# Antibody design against a Nitrosomonadales transporter

Target, a transporter from Nitrosomonadales: MGDIKKTASLPSLEGITLEVIVTRLSESMGWEAMAAVVPVRCFTHDPSIKSSLKFLRRTPWARKKVEQLYLQQAQGSVESDFSYRDRH

Starting antibody Fv, numbered sequentially along each chain: VH: EVQLLESGGGLVQPGGSLRLSCAASGFSSDWYMSSWVRQAPGKGLEWVSTILGKSSRTYDAESVKGRFTISRDNSKNTLYLQMNSLRAEDTAVYYCAKYSSWIDEDDRPQPEMPWGQGTLVTVSS VL: QSALTQPRSVSGSPGQSVTISCTGTRSNFGYFIFLSWYQQHPGKAPKVIIYDASIRPSGVPDRFSGSKSGNTASLTISGLQAEDEADYYCSAWDLFGLLFGGGTKVTVL

The two are predicted to dock like this:
Amino acid sequence: MGDIKKTASLPSLEGITLEVIVTRLSESMGWEAMAAVVPVRCFTHDPSIKSSLKFLRRTPWARKKVEQLYLQQAQGSVESDFSYRDRH
Amino acid sequence: EVQLLESGGGLVQPGGSLRLSCAASGFSSDWYMSSWVRQAPGKGLEWVSTILGKSSRTYDAESVKGRFTISRDNSKNTLYLQMNSLRAEDTAVYYCAKYSSWIDEDDRPQPEMPWGQGTLVTVSS
Amino acid sequence: QSALTQPRSVSGSPGQSVTISCTGTRSNFGYFIFLSWYQQHPGKAPKVIIYDASIRPSGVPDRFSGSKSGNTASLTISGLQAEDEADYYCSAWDLFGLLFGGGTKVTVL
């Protein structure tokens, strides 16, 4: 006699390293979009995983924002094509 | 202090067009979000459109998608909203609002979140 | 329908505290970023009074405080004063747009 629990699995940071977070965000949304939401120099000036990890590990407020962005994206927010309305 | 000034509102017939402008003074070029937000008479704030940072990515509320286009000209420090196919429901005061954060010497963000005073758009026959 | 739900109105007497809730209707509300509260007096533009859920900008009286827990954010006005009578909006960025709650009218009795 078992209970079947049907719960929506909410994403969490358990078992997820900061390196995985930054890698997934940079691949899914790109450095420019990350910088627009979390405005730190490591996303706008010669961005890389390595430089981002170095900064974020020392900077708790920025790390928290990056983690929040990751969770928001992973939470099942509709993955949208970013619309470009840009005339060059 | 950063100040925003909207202009371009007025009376227009349904189906018509207007172009709103938002000029910034004291503006840093590092604005990370620039938005148009409207408020119909006696109603609450309603998001209209946002343009992000240097990426030129835009987001539109469903009610204006395909009719309104947000843009900016960084050389003029000006945000725009091109409004086409206007409807009576678009009658509102249109505000521009910006979000910026500069980083102080302690690596802390110092957000600036100015709003303009608004420009009235009236869509009526 | 708004993804952020606020009560239509709250009221209090001078010197009392009032709290305004902002409840997310989406399962990912706890992860929204740029959660902010705006104060708007009649005929005036909105003014930010809380950003990032709990931080007061310079110049905002310390009787304004914000918090977020689970699916609900709260704005508390302690020591209520007549000039606090205004409309208050919560707002957050959800990757698709800037969301606003429906607004709460604060009345000082």

All structures and outcomes here came from computed predictions rather than measurements.

## Round 1

Heavy-chain S56G/P109F with light-chain Y31I/L95I was predicted to roughly match the starting design, which was retained. Neither version had a reliable pose, so no contacts could be assigned to these loop changes.

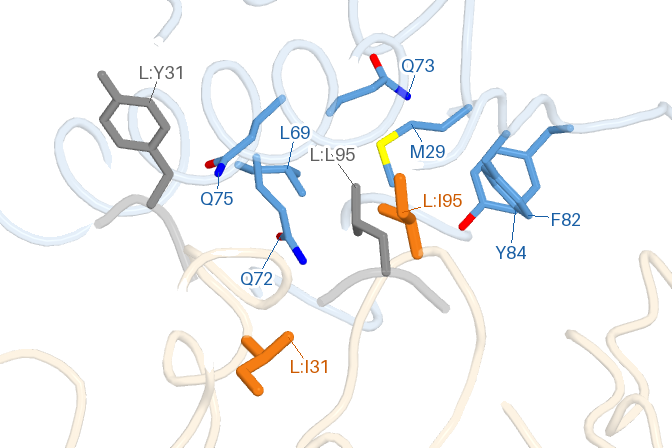
Light-chain Y31I/L95I near target L69, Q72 and Q73, with old side chains gray, new ones orange and target residues blue. In every panel, a dashed line is a polar contact in that particular model; the text counts only contacts that most of the models share.

## Round 2

Heavy-chain Y59H with light-chain D52E was computed to be detrimental and was dropped. The changes shrank a CDR-H2 ring and lengthened a CDR-L2 acid, but without a dependable pose the decline went unexplained.

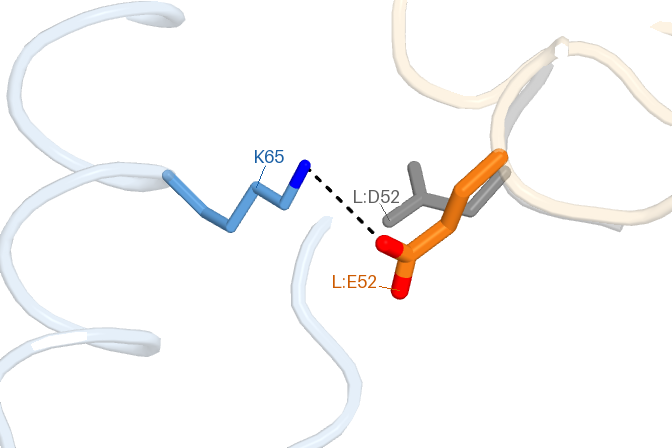
Light-chain D52E near target K65, with the old binder laid onto the new pose.

## Round 3

For heavy-chain D107S with light-chain Y31F/I33L/D94Y, predicted binding was up, making this the best design so far.

A defined pose emerged. In CDR-L1, light-chain F31 lay against target P11, L71, Q72 and Q75, with a backbone hydrogen bond to Q72, while light-chain L33 met target V37, Q68 and L69. Light-chain Y94 also rested on target Q72, and heavy-chain S107 grazed target W61. Shedding charge and adding nonpolar surface plausibly suited these helices, though no change was isolated.

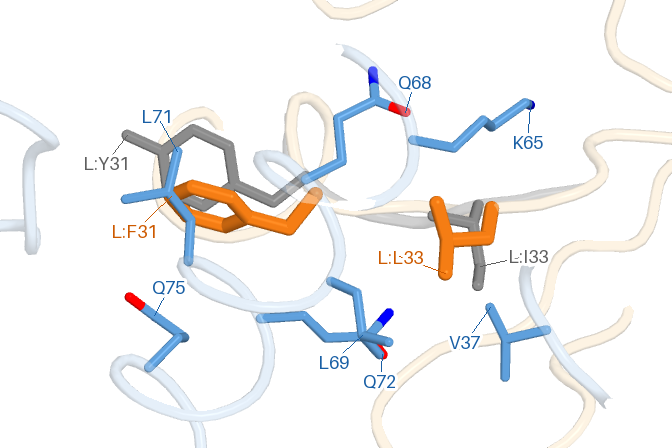
Light-chain Y31F/I33L near target V37, Q68, L69, L71 and Q72.

## Round 4

Heavy-chain E105I with light-chain D52S was predicted to greatly underperform the best design so far. Heavy-chain E105 had leaned on target F55, and light-chain D52 had formed a salt bridge with target K65. The variant could not be placed reliably, perhaps partly because serine cannot supply that charge pair.

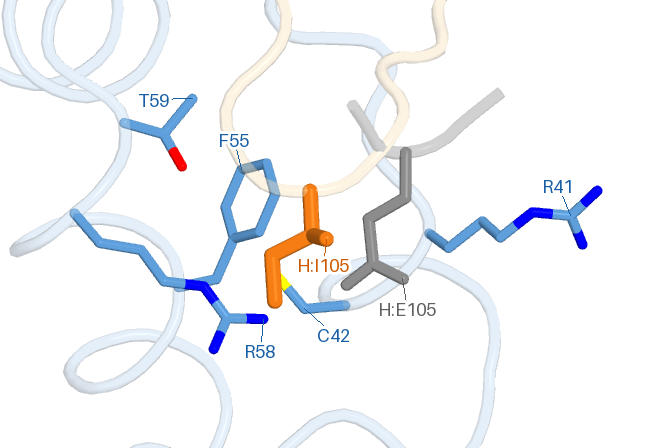
Heavy-chain E105I laid onto the earlier pose, near target R41, F55 and R58.

## Round 5

Light-chain N28D was computed to be strongly beneficial and was carried forward.

The CDR-L1 asparagine had made no consistent contact, whereas aspartate settled against target Q75. Light-chain G30 gained a backbone hydrogen bond to target Q68, light-chain F31 reached target L10, and heavy-chain D106 formed a salt bridge with target R58. Better seating of the loop may have outweighed the new acid's closeness to negatively charged target E79.

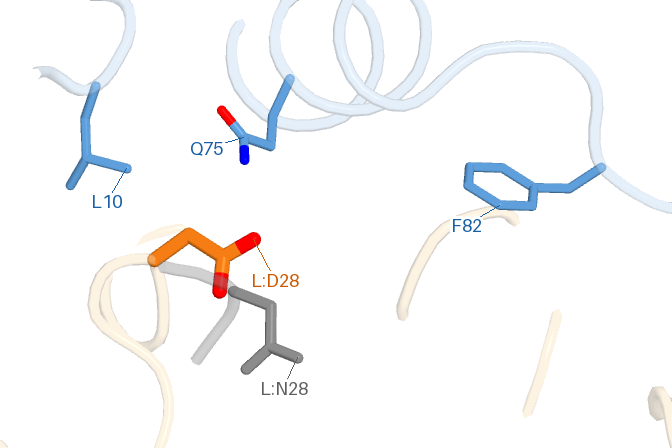
Light-chain N28D near target L10, Q75 and F82.

## Round 6

For heavy-chain Y32L/R57K/I103L with light-chain Y94R, predicted binding was sharply down.

Light-chain R94 lay on target V78, where tyrosine had covered Q72. Heavy-chain L103 traded target P39 for V40 and W61, heavy-chain K57 lost arginine's hydrogen bond to target Y84, and heavy-chain L32 made only glancing contacts. The binder shifted, losing salt bridges to target R58 and E79. No single change could be blamed.

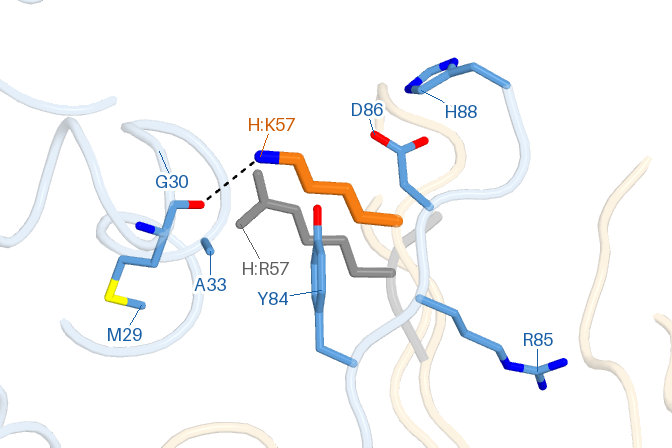
Heavy-chain R57K near target M29, Y84 and D86.

## Round 7

Heavy-chain K54H with light-chain Y94H was predicted to fall far short of the best design so far. Heavy-chain H54 gained a backbone hydrogen bond to target E32, but light-chain H94 only brushed target Q72 and F82. The smaller, more polar ring probably covered the glutamine less well than tyrosine had.

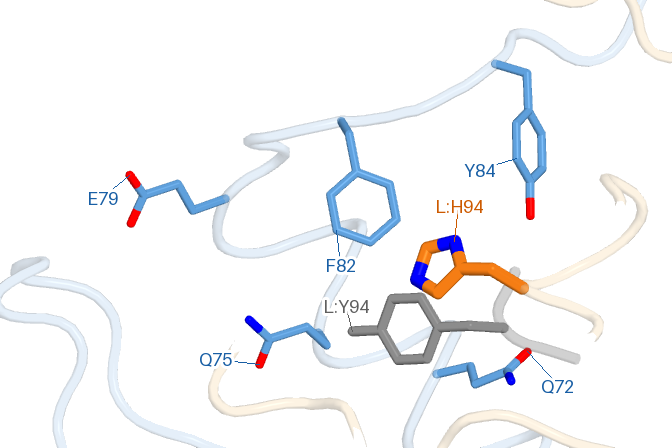
Light-chain Y94H near target Q72 and F82.

## Round 8

Heavy-chain R57Q/T58A/S101M with light-chain D52T was computed to be highly detrimental.

Heavy-chain Q57 exchanged hydrogen bonds to target M29 and Y84 for one to D86. Heavy-chain A58 lost backbone pairing with target strand residue R85, and heavy-chain M101 loosened from target P39. Light-chain T52 gave up the salt bridge to target K65. Losing several anchors together likely explained the displaced pose.

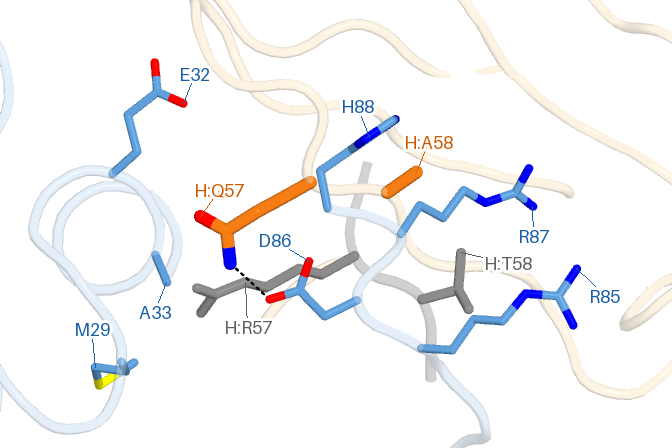
Heavy-chain R57Q/T58A near target M29, R85 and D86.

## Round 9

For heavy-chain S56T with light-chain L33H, predicted binding fell steeply, and no trustworthy pose remained. Heavy-chain S56 had only skimmed target R87, whereas light-chain L33 had nestled among target K65, Q68 and L69. A polar ring in that leucine's place was the likelier cause.

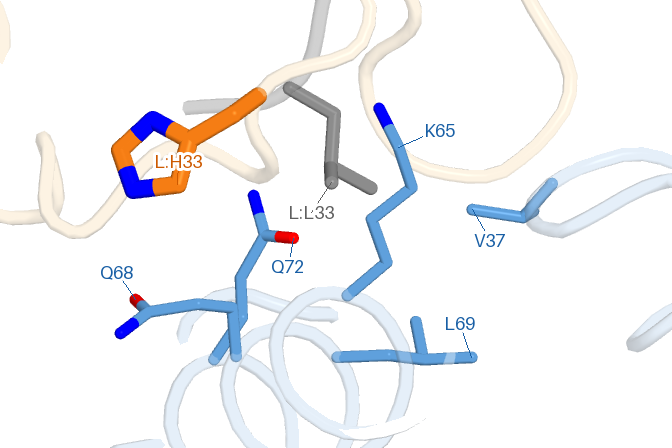
Light-chain L33H near target V37, K65, Q68 and L69.

## Round 10

Heavy-chain R57K with light-chain F32Y was predicted to outperform the best design so far, and both changes were kept.

Heavy-chain K57 preserved arginine's packing and hydrogen bonds with target M29 and Y84. Light-chain Y32, like phenylalanine, only grazed target Q68 and Q72. Elsewhere, heavy-chain K54 and S55 gained hydrogen bonds to target E32 and light-chain L33 regained target V37, although the salt bridge to target R58 disappeared. The benefit seemed indirect and could not be assigned to either change.

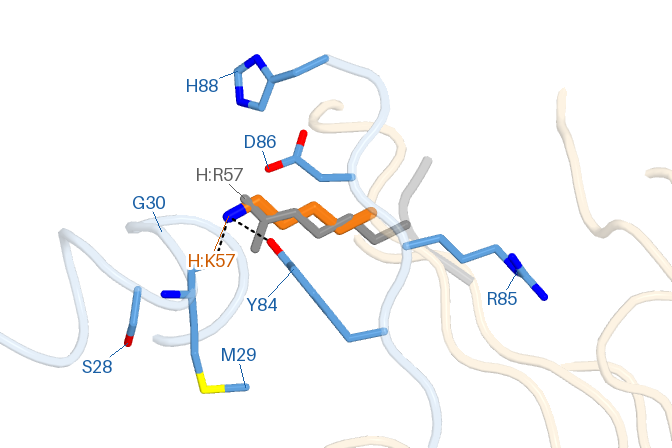
Heavy-chain R57K near target S28, M29 and Y84.

## Round 11

Heavy-chain M33A/S101P was computed to be essentially inconsequential and was not kept. Heavy-chain position 33 had no lasting target contact with either residue, and heavy-chain P101 sat against target P39 as serine had. Either compact side chain apparently fitted there.

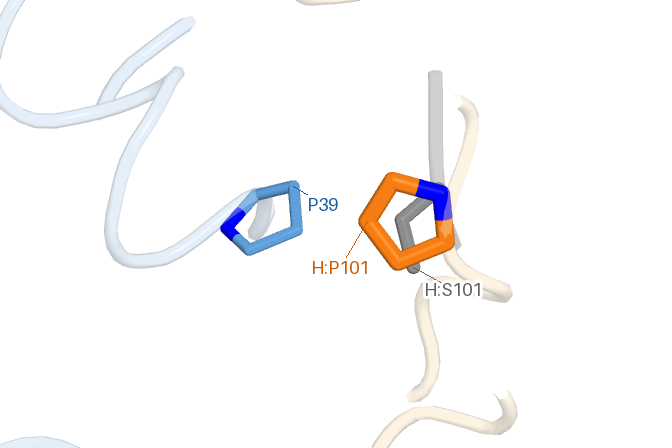
Heavy-chain S101P beside target P39.

## Round 12

For light-chain R26N/F34I, predicted binding was far lower. Neutral light-chain N26 lost the salt bridge to target E79. Light-chain I34 still touched target V37 but no longer K65, whose long side chain can lie along an aromatic ring. Either loss may have driven the accompanying shift, which loosened heavy-chain Y32 from target A36 and P39.

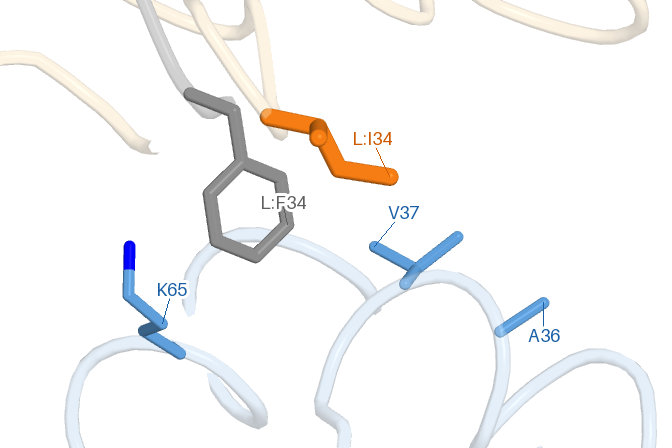
Light-chain F34I near target A36, V37 and K65.

## Round 13

Heavy-chain Y59L with light-chain Y94T was predicted to trail the best design so far by a wide margin. The pose moved, heavy-chain L59 met target F82 instead of Y84, and light-chain T94 scarcely reached target Q72. Together with rounds 6 and 7, this suggested that light-chain Y94's broad ring mattered, although it was never changed alone.

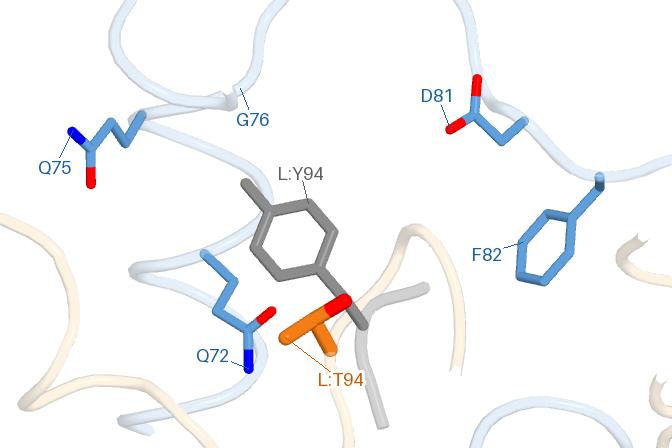
Light-chain Y94T near target Q72, Q75 and F82.

## Round 14

Light-chain W93K/G97Q was computed to be about neutral and was not adopted. Light-chain K93 replaced tryptophan's packing against target A36 with hydrogen bonds to the backbone of target A36 and V37, and kept its backbone bond to target Q72. Light-chain position 97 stayed out of regular contact. New polar bonds may have offset the packing lost as the binder moved.

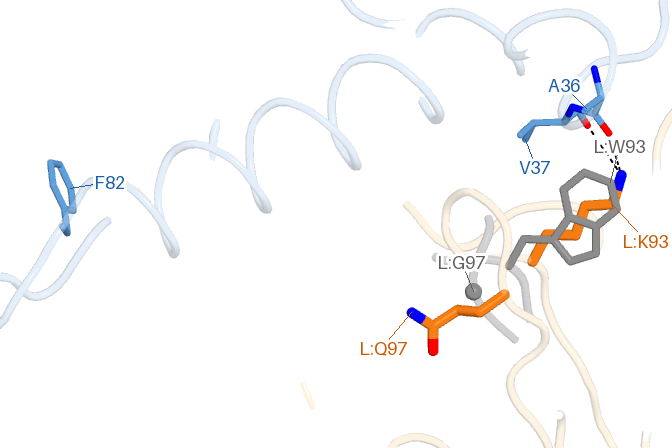
Light-chain W93K/G97Q near target A36, V37 and F82.

## Round 15

For light-chain F96V, predicted binding was down. The CDR-L3 phenylalanine had spanned a hydrophobic patch of target M29, A33, V37 and L69, whereas valine only skimmed A33 and V37. The salt bridge to target E79 also went. This isolated change suggested that the patch needed bulk as well as hydrophobicity.

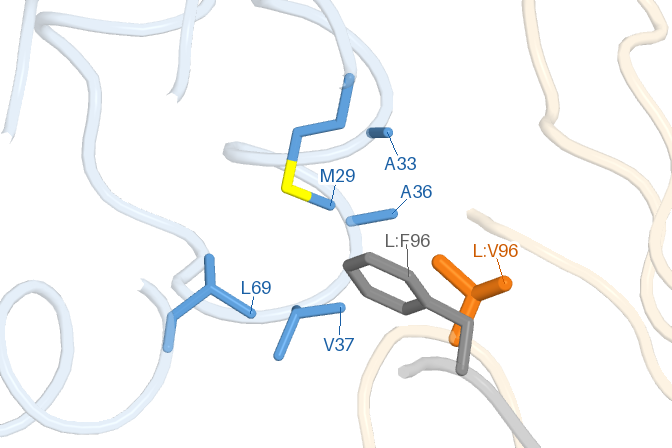
Light-chain F96V near target M29, A33, V37 and L69.

## Round 16

Light-chain F31T/Y32R was predicted to severely underperform the best design so far. Light-chain T31 lost the ring's contacts with target L10, P11, L71 and Q75, along with the backbone bond to Q72. Light-chain R32 hardly touched the target, and the pose changed. The missing phenylalanine looked costly, but the arginine could also have been responsible.

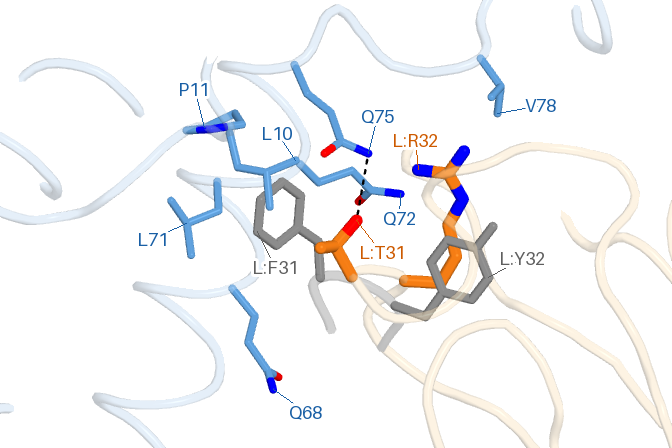
Light-chain F31T/Y32R near target L10, P11, L71 and Q72.

## Round 17

Light-chain Y32R alone was computed to be strongly detrimental, so round 16 could not establish the cost of light-chain F31T.

Direct contacts explained little: tyrosine had brushed target Q68 and Q72, and arginine brushed target K65 and Q68. Yet the binder shifted, losing heavy-chain Y32's packing against target A35 and A36. An aromatic residue may have supported CDR-L1's shape, or positive charge may have been unwelcome near target K65.

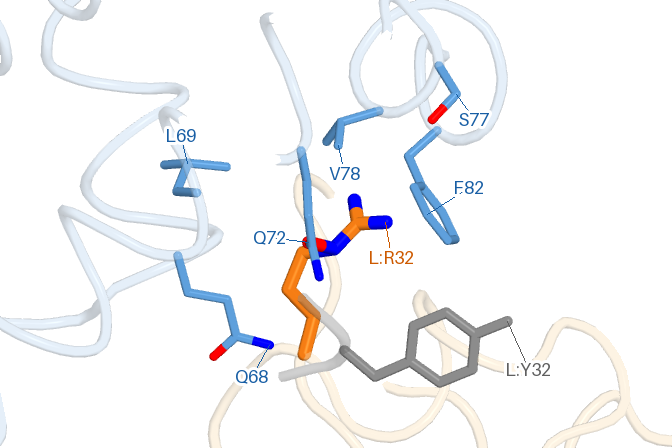
Light-chain Y32R near target Q68, L69 and Q72.

## Final design

The best design came from round 10 and carried heavy-chain R57K/D107S with light-chain N28D/Y31F/F32Y/I33L/D94Y. It had a confidently modelled interface and was predicted to bind far better than the start.

Final sequence: VH: EVQLLESGGGLVQPGGSLRLSCAASGFSSDWYMSSWVRQAPGKGLEWVSTILGKSSKTYDAESVKGRFTISRDNSKNTLYLQMNSLRAEDTAVYYCAKYSSWIDEDSRPQPEMPWGQGTLVTVSS VL: QSALTQPRSVSGSPGQSVTISCTGTRSDFGFYLFLSWYQQHPGKAPKVIIYDASIRPSGVPDRFSGSKSGNTASLTISGLQAEDEADYYCSAWYLFGLLFGGGTKVTVL

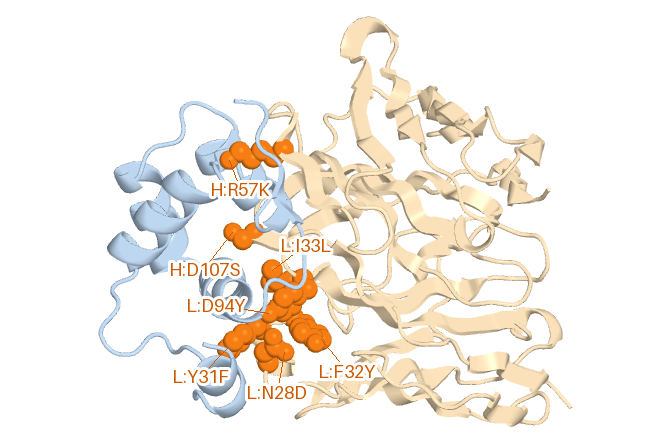
The final complex, with the target pale blue, the binder pale orange and side chains that differ from the start as orange spheres.

## What the predictions favored

Against the target's helices, the predictions favored large nonpolar or aromatic side chains: light-chain F31 at target L10, P11 and L71, light-chain L33 and F34 at target V37 and K65, light-chain Y94 at target Q72, and light-chain F96 across target M29, A33, V37 and L69. Aspartate at light-chain position 28 and an aromatic at 32 were preferred despite little direct contact.

The favored polar contacts included salt bridges from light-chain R26 and D52 to target E79 and K65, respectively. Along the target's Y84–R85 strand, heavy-chain K57 supplied a long hydrogen-bond donor, T58 backbone pairing, Y59 a ring and D60 a complementary charge. Heavy-chain Y32 and I103 covered the area around target P39.

The predictions argued against valine at light-chain position 96 and arginine at light-chain position 32, each tested alone. Less certainly, because the changes came in groups, they disfavored removing the light-chain salt bridges, making light-chain L33 polar or replacing light-chain Y94.